# Minibinder mutations against a Bacillota nucleotidyltransferase substrate binding protein

The target was a nucleotidyltransferase substrate binding protein from a Bacillota bacterium.

Target sequence: MDRLTERLQSAKRALTNLDEALTIEIPSALERDATIKRFELAFEAAWKAVKEYLWVHEGLDLASPKSVIRSCREIGLLSEEQTVTVLRMTDDRNLAVHTYNDALAEEIYSRIREHAILLNHWLKAIYRYF

Starting binder sequence: GYERFLNMSDEEIEAAMRAAESMSKEELYRNEKEVREVVRYYRRRGDMARFARVRDLHRAYWRRLFALSGLGGSDEDLAAAA

The two are predicted to dock like this:
């Protein structure tokens, strides 16, 4: 019934939690792994909020993160450059789910601050569309 | 039903948008579900003029719902989420 509001609230909470983790300048391995997990959760919450937005306001019923991202470019919520970057972020989220070693975790972590900025801008675009 | 949102004049749209400011959450959810179907109807049929007018009303209902839910359309709310 109120799924869009629920998903936007969840995305806001997940992004706040991620941003808090990113205030740690030199994280321990535990803190790094927690930050990567918070990125996974924030990405999931964000793309599902955008999916529901597109369903409610555009009538678009989309099944995957990449289809949602491409539709955002088509309707003007994302620039072409932003779209490419969010598509690459999707690959990092998929990689993060399967991360089993410190070297890979460090590589993913090195991009998370940029990802967090972009996720926040993506949700911001929904509100500016009003 | 949704019939009351079909073929609204510009004046009726503006009045409905003003009325949205005093609606409860429950009224807003009921009205947006009906308006949503009209938005989809005009989009499917290619009536872009009527689509755009009813879409504006739909956005006003959701702008109000966001405000009542602690979600904003302001830069301050978005900055706080960052």
């Amino acid at each position: 019934m109120d799924r869009l509001t629920e998903r936007l609230q969840s995305a806001k909470r997940a992004l706040t939690n991620l941003d808090e983790a990113l205030t740690i300048e030199i994280p321990s391995a535990l803190e790094r792994d927690a930050t990567i997990k918070r990125f996974e959760l924030a990405f999931e919450a964000a793309w599902k909020a955008v999916k529901e937005y597109l369903w409610v306001h555009e009538g678009l019923d989309l099944a995957s993160p990449k289809s949602v991202i491409r539709s955002c470019r088509e309707i003007g919520l994302l620039s072409e450059e932003q779209t490419v970057t969010v598509l690459r972020m999707t690959d990092d989220r998929n990689l993060a789910v399967h991360t089993y070693n410190d070297a890979l975790a460090e590589e993913i972590y090195s991009r998370i601050r940029e990802h967090a900025i972009l996720l926040n801008h993506w949700l911001k675009a929904i509100y500016r569309y009003f | 039903g949704y019939e009351r949102f079909l073929n609204m004049s510009d004046e009726e749209i503006e009045a409905a948008m003003r009325a949205a400011e005093s609606m409860s959450k429950e009224e807003l959810y009921r009205n947006e579900k009906e308006v949503r179907e009209v938005v989809r109807y005009y989009r499917r049929r290619g009536d872009m003029a009527r689509f755009a007018r009813v879409r504006d009303l739909h956005r006003a209902y959701w702008r109000r719902l966001f405000a009542l839910s602690g979600l904003g359309g302001s830069d301050e709310d978005l900055a706080a989420a960052a």

All structures and binding effects described here came from computation rather than measurement.

## The binder's third helix

The first mutant carried D56A, in helix 3 of the binder, where Asp56 had no steady contact with the target. It performed on a par with the starting design in silico and was not kept. Alanine made no lasting contact either, which suggested that the acidic side chain contributed little to the interface.

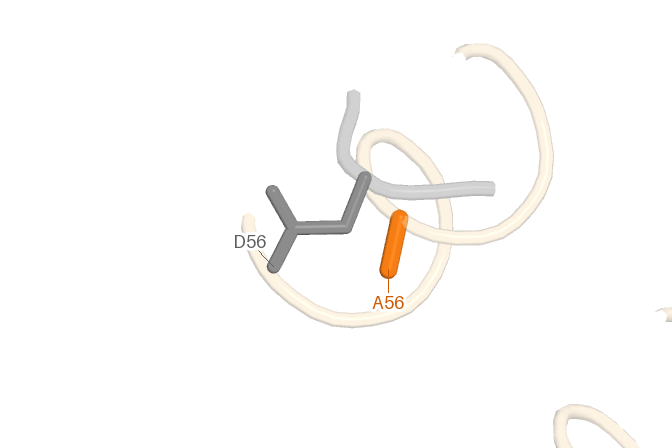
D56A, with no target residue near enough to draw; close-ups show the old side chain in gray, the new one in orange and target residues in blue. The close-ups each come from a single predicted structure, whose polar contacts are dashed; some don't hold up in repeat predictions, and the text doesn't count them.

S69E altered the end of the same helix, where the binder's Ser69 formed a backbone hydrogen bond with the target's Gln9. This mutant outperformed the starting design in silico and became the best design so far. Glu69 rested against target Thr5 instead, and the binder's Lys33 gained a salt bridge with target Asp2. The longer side chain may have helped seat the binder along the target's N-terminal helix, although the benefit could equally have come from the new charge pair.

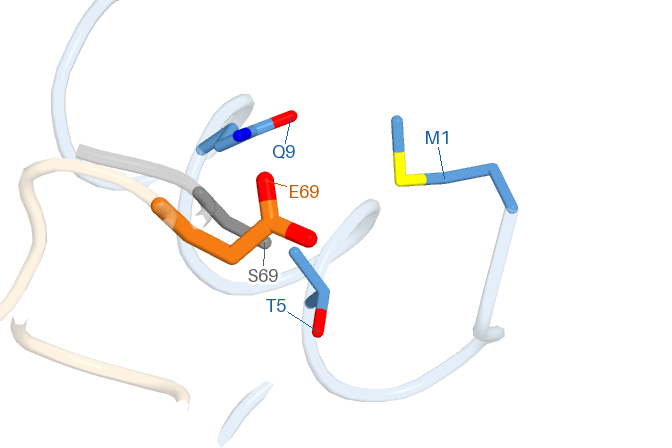
S69E with target residues Met1, Thr5 and Gln9.

## The surface around target residues 55 to 60

In helix 2 of the binder, R36Q replaced an arginine that lay against the target's Val56. In silico, the mutant underperformed the best design so far. Gln36 still touched Val56, but the binder's Trp62 no longer did. Elsewhere, binder Arg43 reached target Gly59 and binder Arg59 paired with target Glu58. The shorter, neutral side chain possibly loosened the fit around Val56 more than these gains could offset.

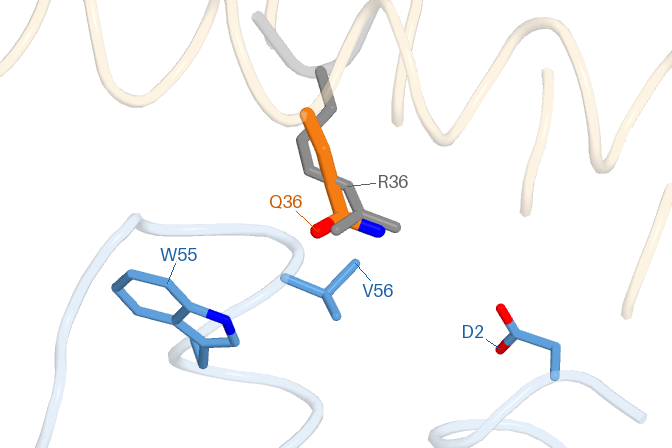
R36Q with target residues Asp2, Trp55 and Val56.

Farther along helix 2, the binder's Arg43 packed against target Glu58, formed a salt bridge with it and hydrogen bonded to its backbone. Mutant R43F underperformed in silico and was set aside. Phe43 found no stable partner on the target. A phenyl ring has neither a positive charge nor a hydrogen bond donor, so it was probably a poor match for a carboxylate and a backbone carbonyl.

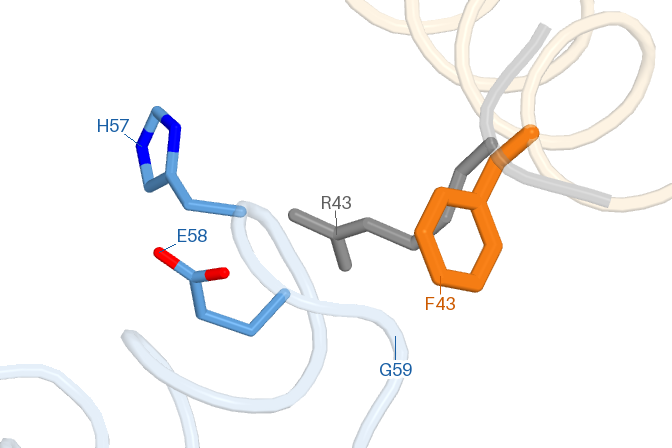
R43F with target residues His57, Glu58 and Gly59.

H58L fell in helix 3, at a binder histidine that nestled against the target's Val56 and His57. The mutant underperformed the best design so far by a wide margin in silico. No reliable binding arrangement was predicted, so the leucine's contacts could not be assessed. The site may have needed the flat shape or hydrogen bonding ability of an imidazole ring, both of which leucine lacks.

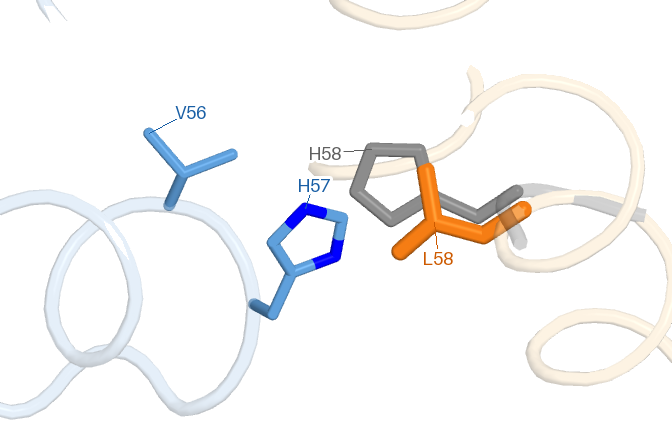
H58L, overlaid on the earlier design's pose, with target residues Val56 and His57.

V39I added a methyl group to the binder's Val39, a helix 2 residue without any persistent target contact. In silico this mutant greatly outperformed the best design so far, and it took that place, carrying S69E with it. Ile39 reached the target's His57 and Glu58. Nearby, binder Arg40 and Arg43 both came to lie on target Gly59, and Arg43 also met target Leu60. In helix 3, binder Trp62 lost contact with target His57, and binder Arg63 with target Phe130. The extra carbon likely filled a gap and let helix 2 settle more closely against the target loop.

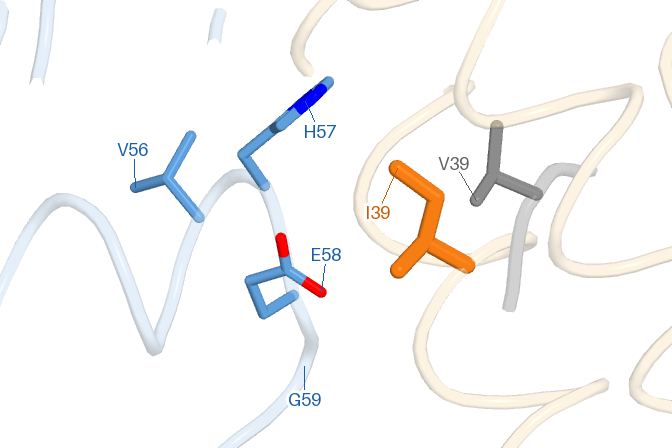
V39I with target residues Val56, His57, Glu58 and Gly59.

On this background, R43M replaced the binder arginine that now held target Glu58 by a salt bridge and a backbone hydrogen bond while covering Gly59 and Leu60. The mutant underperformed severely in silico. Met43 merely packed on Glu58. Binder Ile39 lost its hold on target His57 and Glu58, and binder Arg40 left target Gly59, although binder Trp62 regained His57. Methionine is long and flexible but uncharged, so this result and R43F together pointed to the guanidinium group as the likely anchor for this end of the helix.

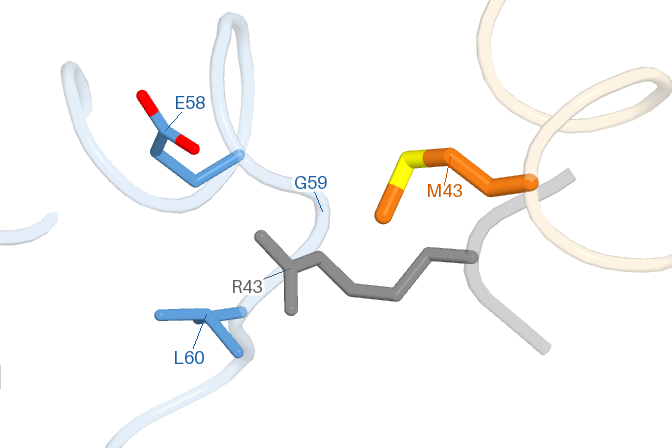
R43M with target residues Glu58, Gly59 and Leu60.

R36Q was then tested in the design containing V39I, where the binder's Arg36 formed a salt bridge with target Asp2 as well as touching Val56. Here it underperformed in silico by a large margin. Gln36 retained only the Val56 contact. Binder Arg59 gave up a hydrogen bond to the backbone of target Phe130 and instead packed and hydrogen bonded with target His57, while binder Arg63 returned to Phe130. Losing the salt bridge may explain the heavier penalty, but it was probably not the whole cause, since glutamine had also fared worse before that bridge appeared.

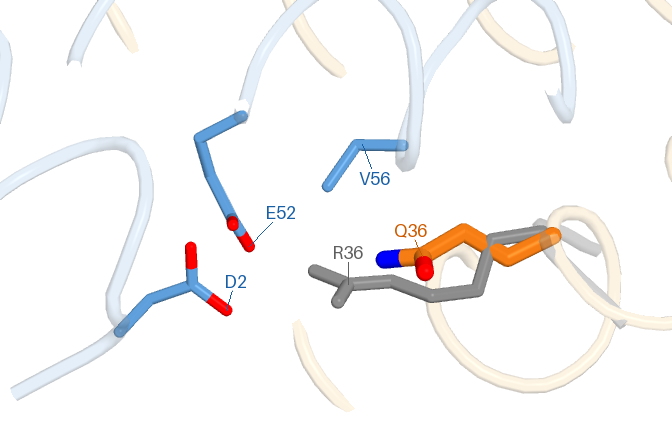
R36Q with target residues Asp2, Glu52 and Val56.

## The hydrophobic patch and its polar borders

The binder's Phe66, in helix 3, sat in a hydrophobic patch formed by the target's Leu8, Tyr127 and Phe130. With F66W, the mutant heavily underperformed the best design so far in silico. Trp66 kept those partners and added a hydrogen bond to target Thr5, but the binder shifted position. Binder Tyr29 lost its own hydrogen bond to Thr5, binder Lys33 parted from target Asp2, and binder Arg55 stopped packing on target His57. New contacts arose from binder Arg59 to target Glu58 and Tyr129, and from binder Trp62 to His57. The indole was apparently too bulky to fit without disturbing the rest of the interface.

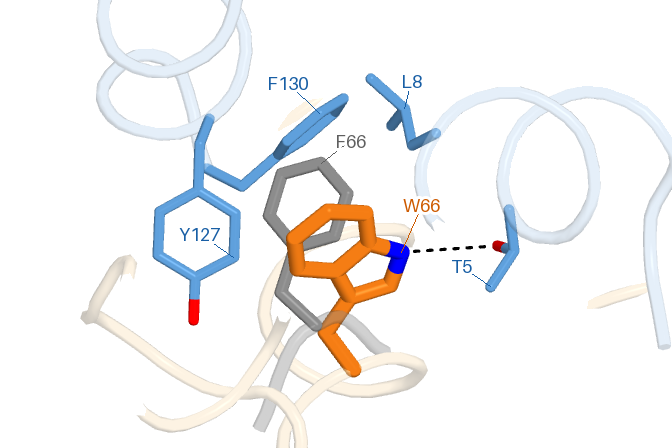
F66W with target residues Thr5, Leu8, Tyr127 and Phe130.

L78E placed an acid in helix 4, at a binder leucine that by then had no steady contact with the target. In silico the mutant roughly matched the best design so far, which was retained. Glu78 only grazed the target's Arg128. The opposite charges presumably met too loosely to give a useful salt bridge.

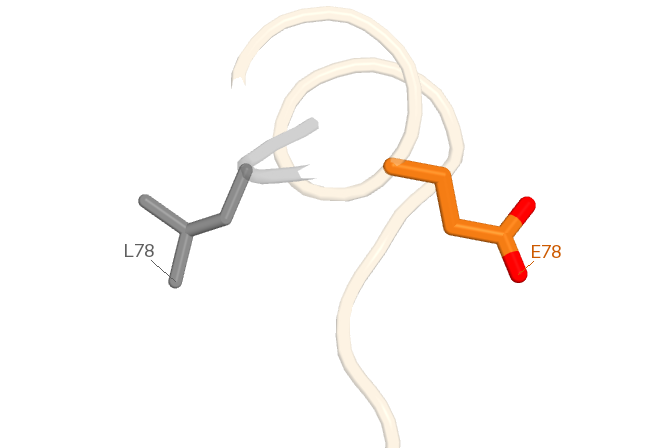
L78E, with the earlier binder overlaid on the new pose and no target residue near enough to draw.

In helix 3, the binder's Arg55 packed on target His57 and formed a salt bridge with target Glu58. The R55K mutant outperformed the best design so far in silico, and the mutation was carried forward alongside S69E and V39I. Lys55 made the same interactions as the arginine, so the contacts did not explain the gain. Its smaller charged group may simply have fitted more easily.

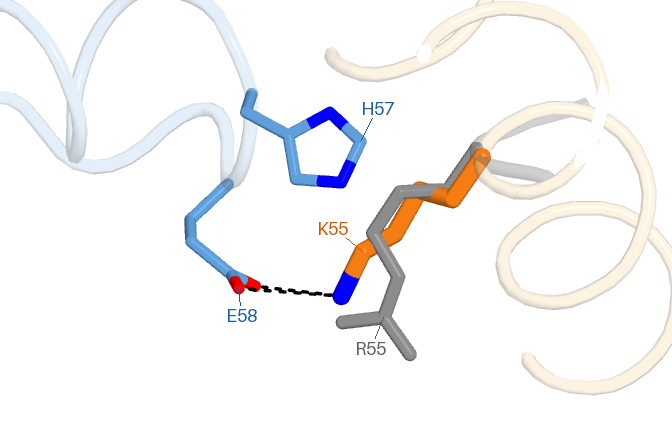
R55K with target residues His57 and Glu58.

F66L put a smaller, aliphatic side chain in place of the binder phenylalanine that contacted the target's Leu8, Tyr127 and Phe130. The mutant strongly underperformed in silico, and its placement on the target could not be predicted with confidence. Leucine may have underfilled the patch and lacked a ring to set against the target's aromatic residues. Taken with F66W, this suggested a site closely matched to phenylalanine in size and shape.

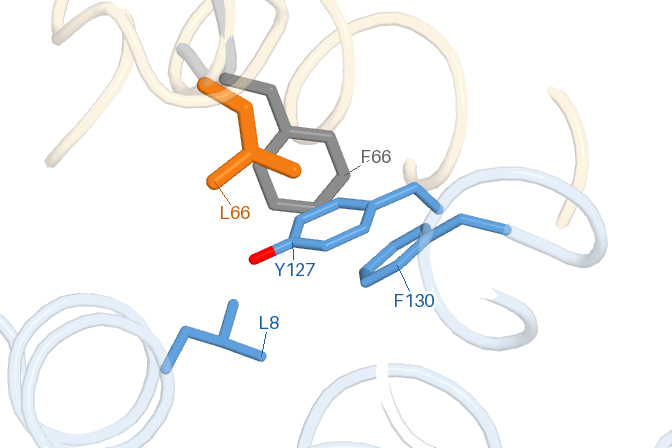
F66L, overlaid on the earlier design's pose, with target residues Leu8, Tyr127 and Phe130.

K55L exchanged the binder's Lys55, which lay on target His57 and paired with Glu58, for a nonpolar residue. In silico it underperformed the best design so far by a great deal, and no dependable model of the complex emerged. Both arginine and lysine had supported the salt bridge, whereas leucine could not. A positive charge beside Glu58 therefore seemed to be the important property.

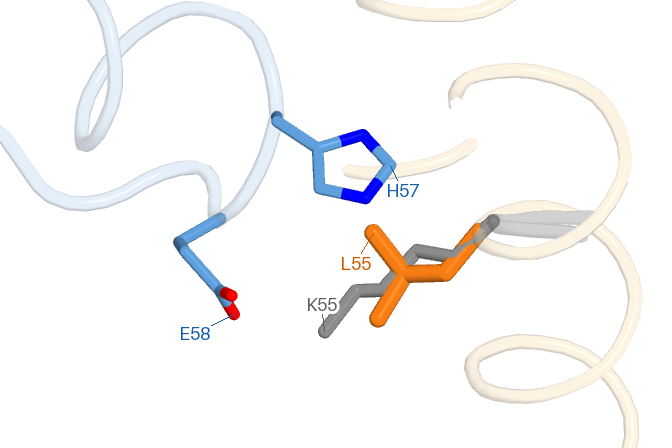
K55L, overlaid on the earlier design's pose, with target residues His57 and Glu58.

## The flanks of the target's terminal helices

Y29F removed the hydroxyl from the binder's Tyr29, a helix 2 residue that rested on target Asp2 and hydrogen bonded to target Thr5. The mutant underperformed in silico. Phe29 stayed on Asp2 but could not make the hydrogen bond. Farther away, binder Arg43 lost contact with target Gly59, and binder Leu71 with target Leu8. The hydroxyl thus appeared to help hold the binder in register.

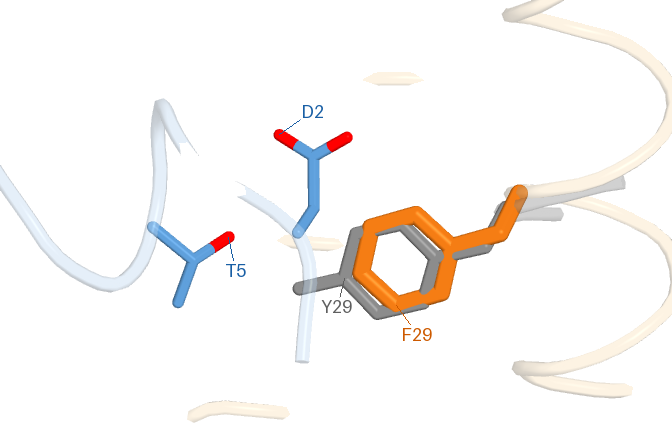
Y29F with target residues Asp2 and Thr5.

R36I introduced a branched hydrophobic residue where the binder's Arg36 bridged to target Asp2 and packed on target Val56. This mutant underperformed drastically in silico, leaving the binder's position uncertain. Isoleucine might in principle suit a valine neighbour, but it has neither the reach nor the charge to pair with Asp2. As with glutamine, the result suggested that arginine's length and charge were both of value.

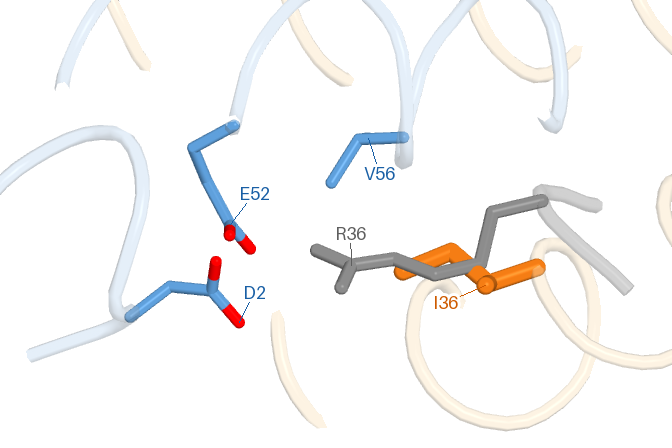
R36I, overlaid on the earlier design's pose, with target residues Asp2, Glu52 and Val56.

L78Q changed the binder's helix 4 leucine, which in this background just brushed the target's Arg128. The mutant neither outperformed nor underperformed the best design so far in silico, and was not adopted. Gln78 made no sustained contact. Since leucine, glutamate and glutamine gave similar results, the position probably lay outside the working interface.

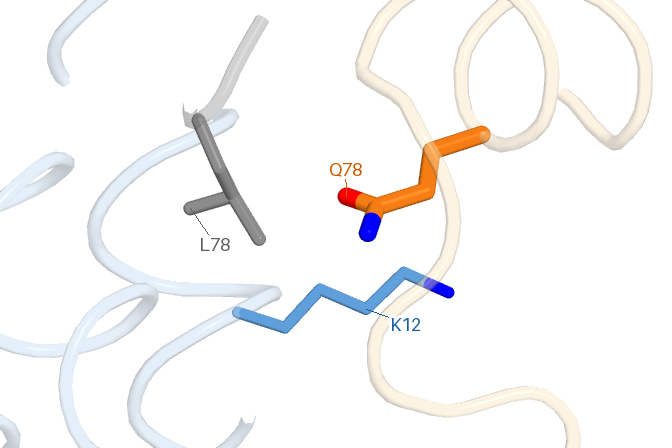
L78Q, with the earlier binder overlaid on the new pose, and target residue Lys12.

L71W enlarged the binder's Leu71, which packed on the target's Leu8, Gln9 and Tyr127 from the loop after helix 3. In silico, the mutant underperformed the best design so far. Trp71 kept these partners and also reached target Thr5, so lost contacts did not account for the result. The large, rigid ring may have crowded the site or strained the loop.

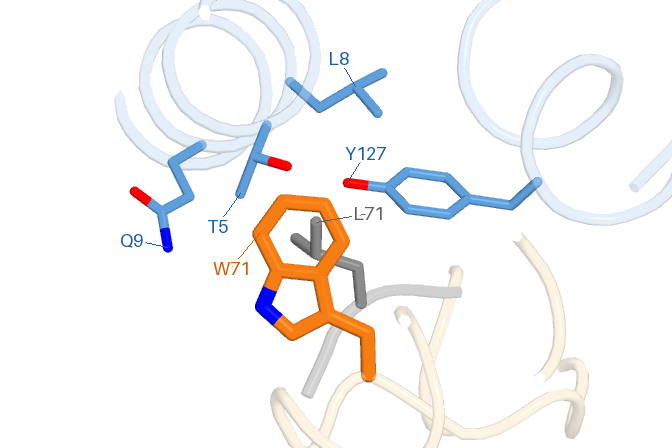
L71W with target residues Thr5, Leu8, Gln9 and Tyr127.

## What the target wants from a binder

The best design overall combined V39I, R55K and S69E. It far outperformed the starting design in silico, and its interface was predicted with confidence.

Final binder sequence: GYERFLNMSDEEIEAAMRAAESMSKEELYRNEKEVREVIRYYRRRGDMARFARVKDLHRAYWRRLFALEGLGGSDEDLAAAA

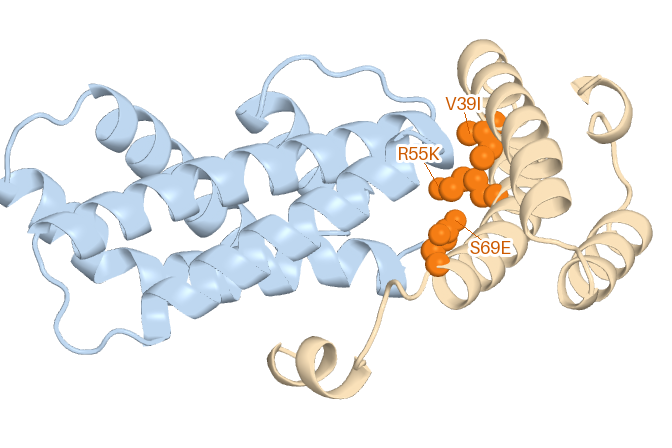
The final complex, with the target in pale blue, the binder in pale orange and the side chains that differ from the start as orange spheres.

Around the target's Glu58, the predictions favored positive charge, with arginine at binder position 43 and lysine, ahead of arginine, at 55. They also favored close packing against target His57, from isoleucine at binder position 39 and histidine at 58. Near the target's N-terminus, the preferred binder residues were Arg36, spanning target Asp2 and Val56, Tyr29, hydrogen bonding to target Thr5, and Glu69, resting on that same threonine.

The hydrophobic patch around the target's Leu8, Tyr127 and Phe130 was best served by binder Phe66, with Leu71 alongside. Binder Trp62, Arg40 and Arg59 also contacted the target in the final model but were never mutated, so their requirements remained untested. Binder positions 56 and 78 tolerated the substitutions tried.

The predictions argued against neutral residues at binder positions 36, 43 and 55, against losing the Tyr29 hydroxyl, and against leucine at 58 or 66. They also disfavored tryptophan at 66 or 71, even where it added a contact. Added bulk gave its largest predicted benefit as a single methyl group, at a position that had previously fallen just short of the target.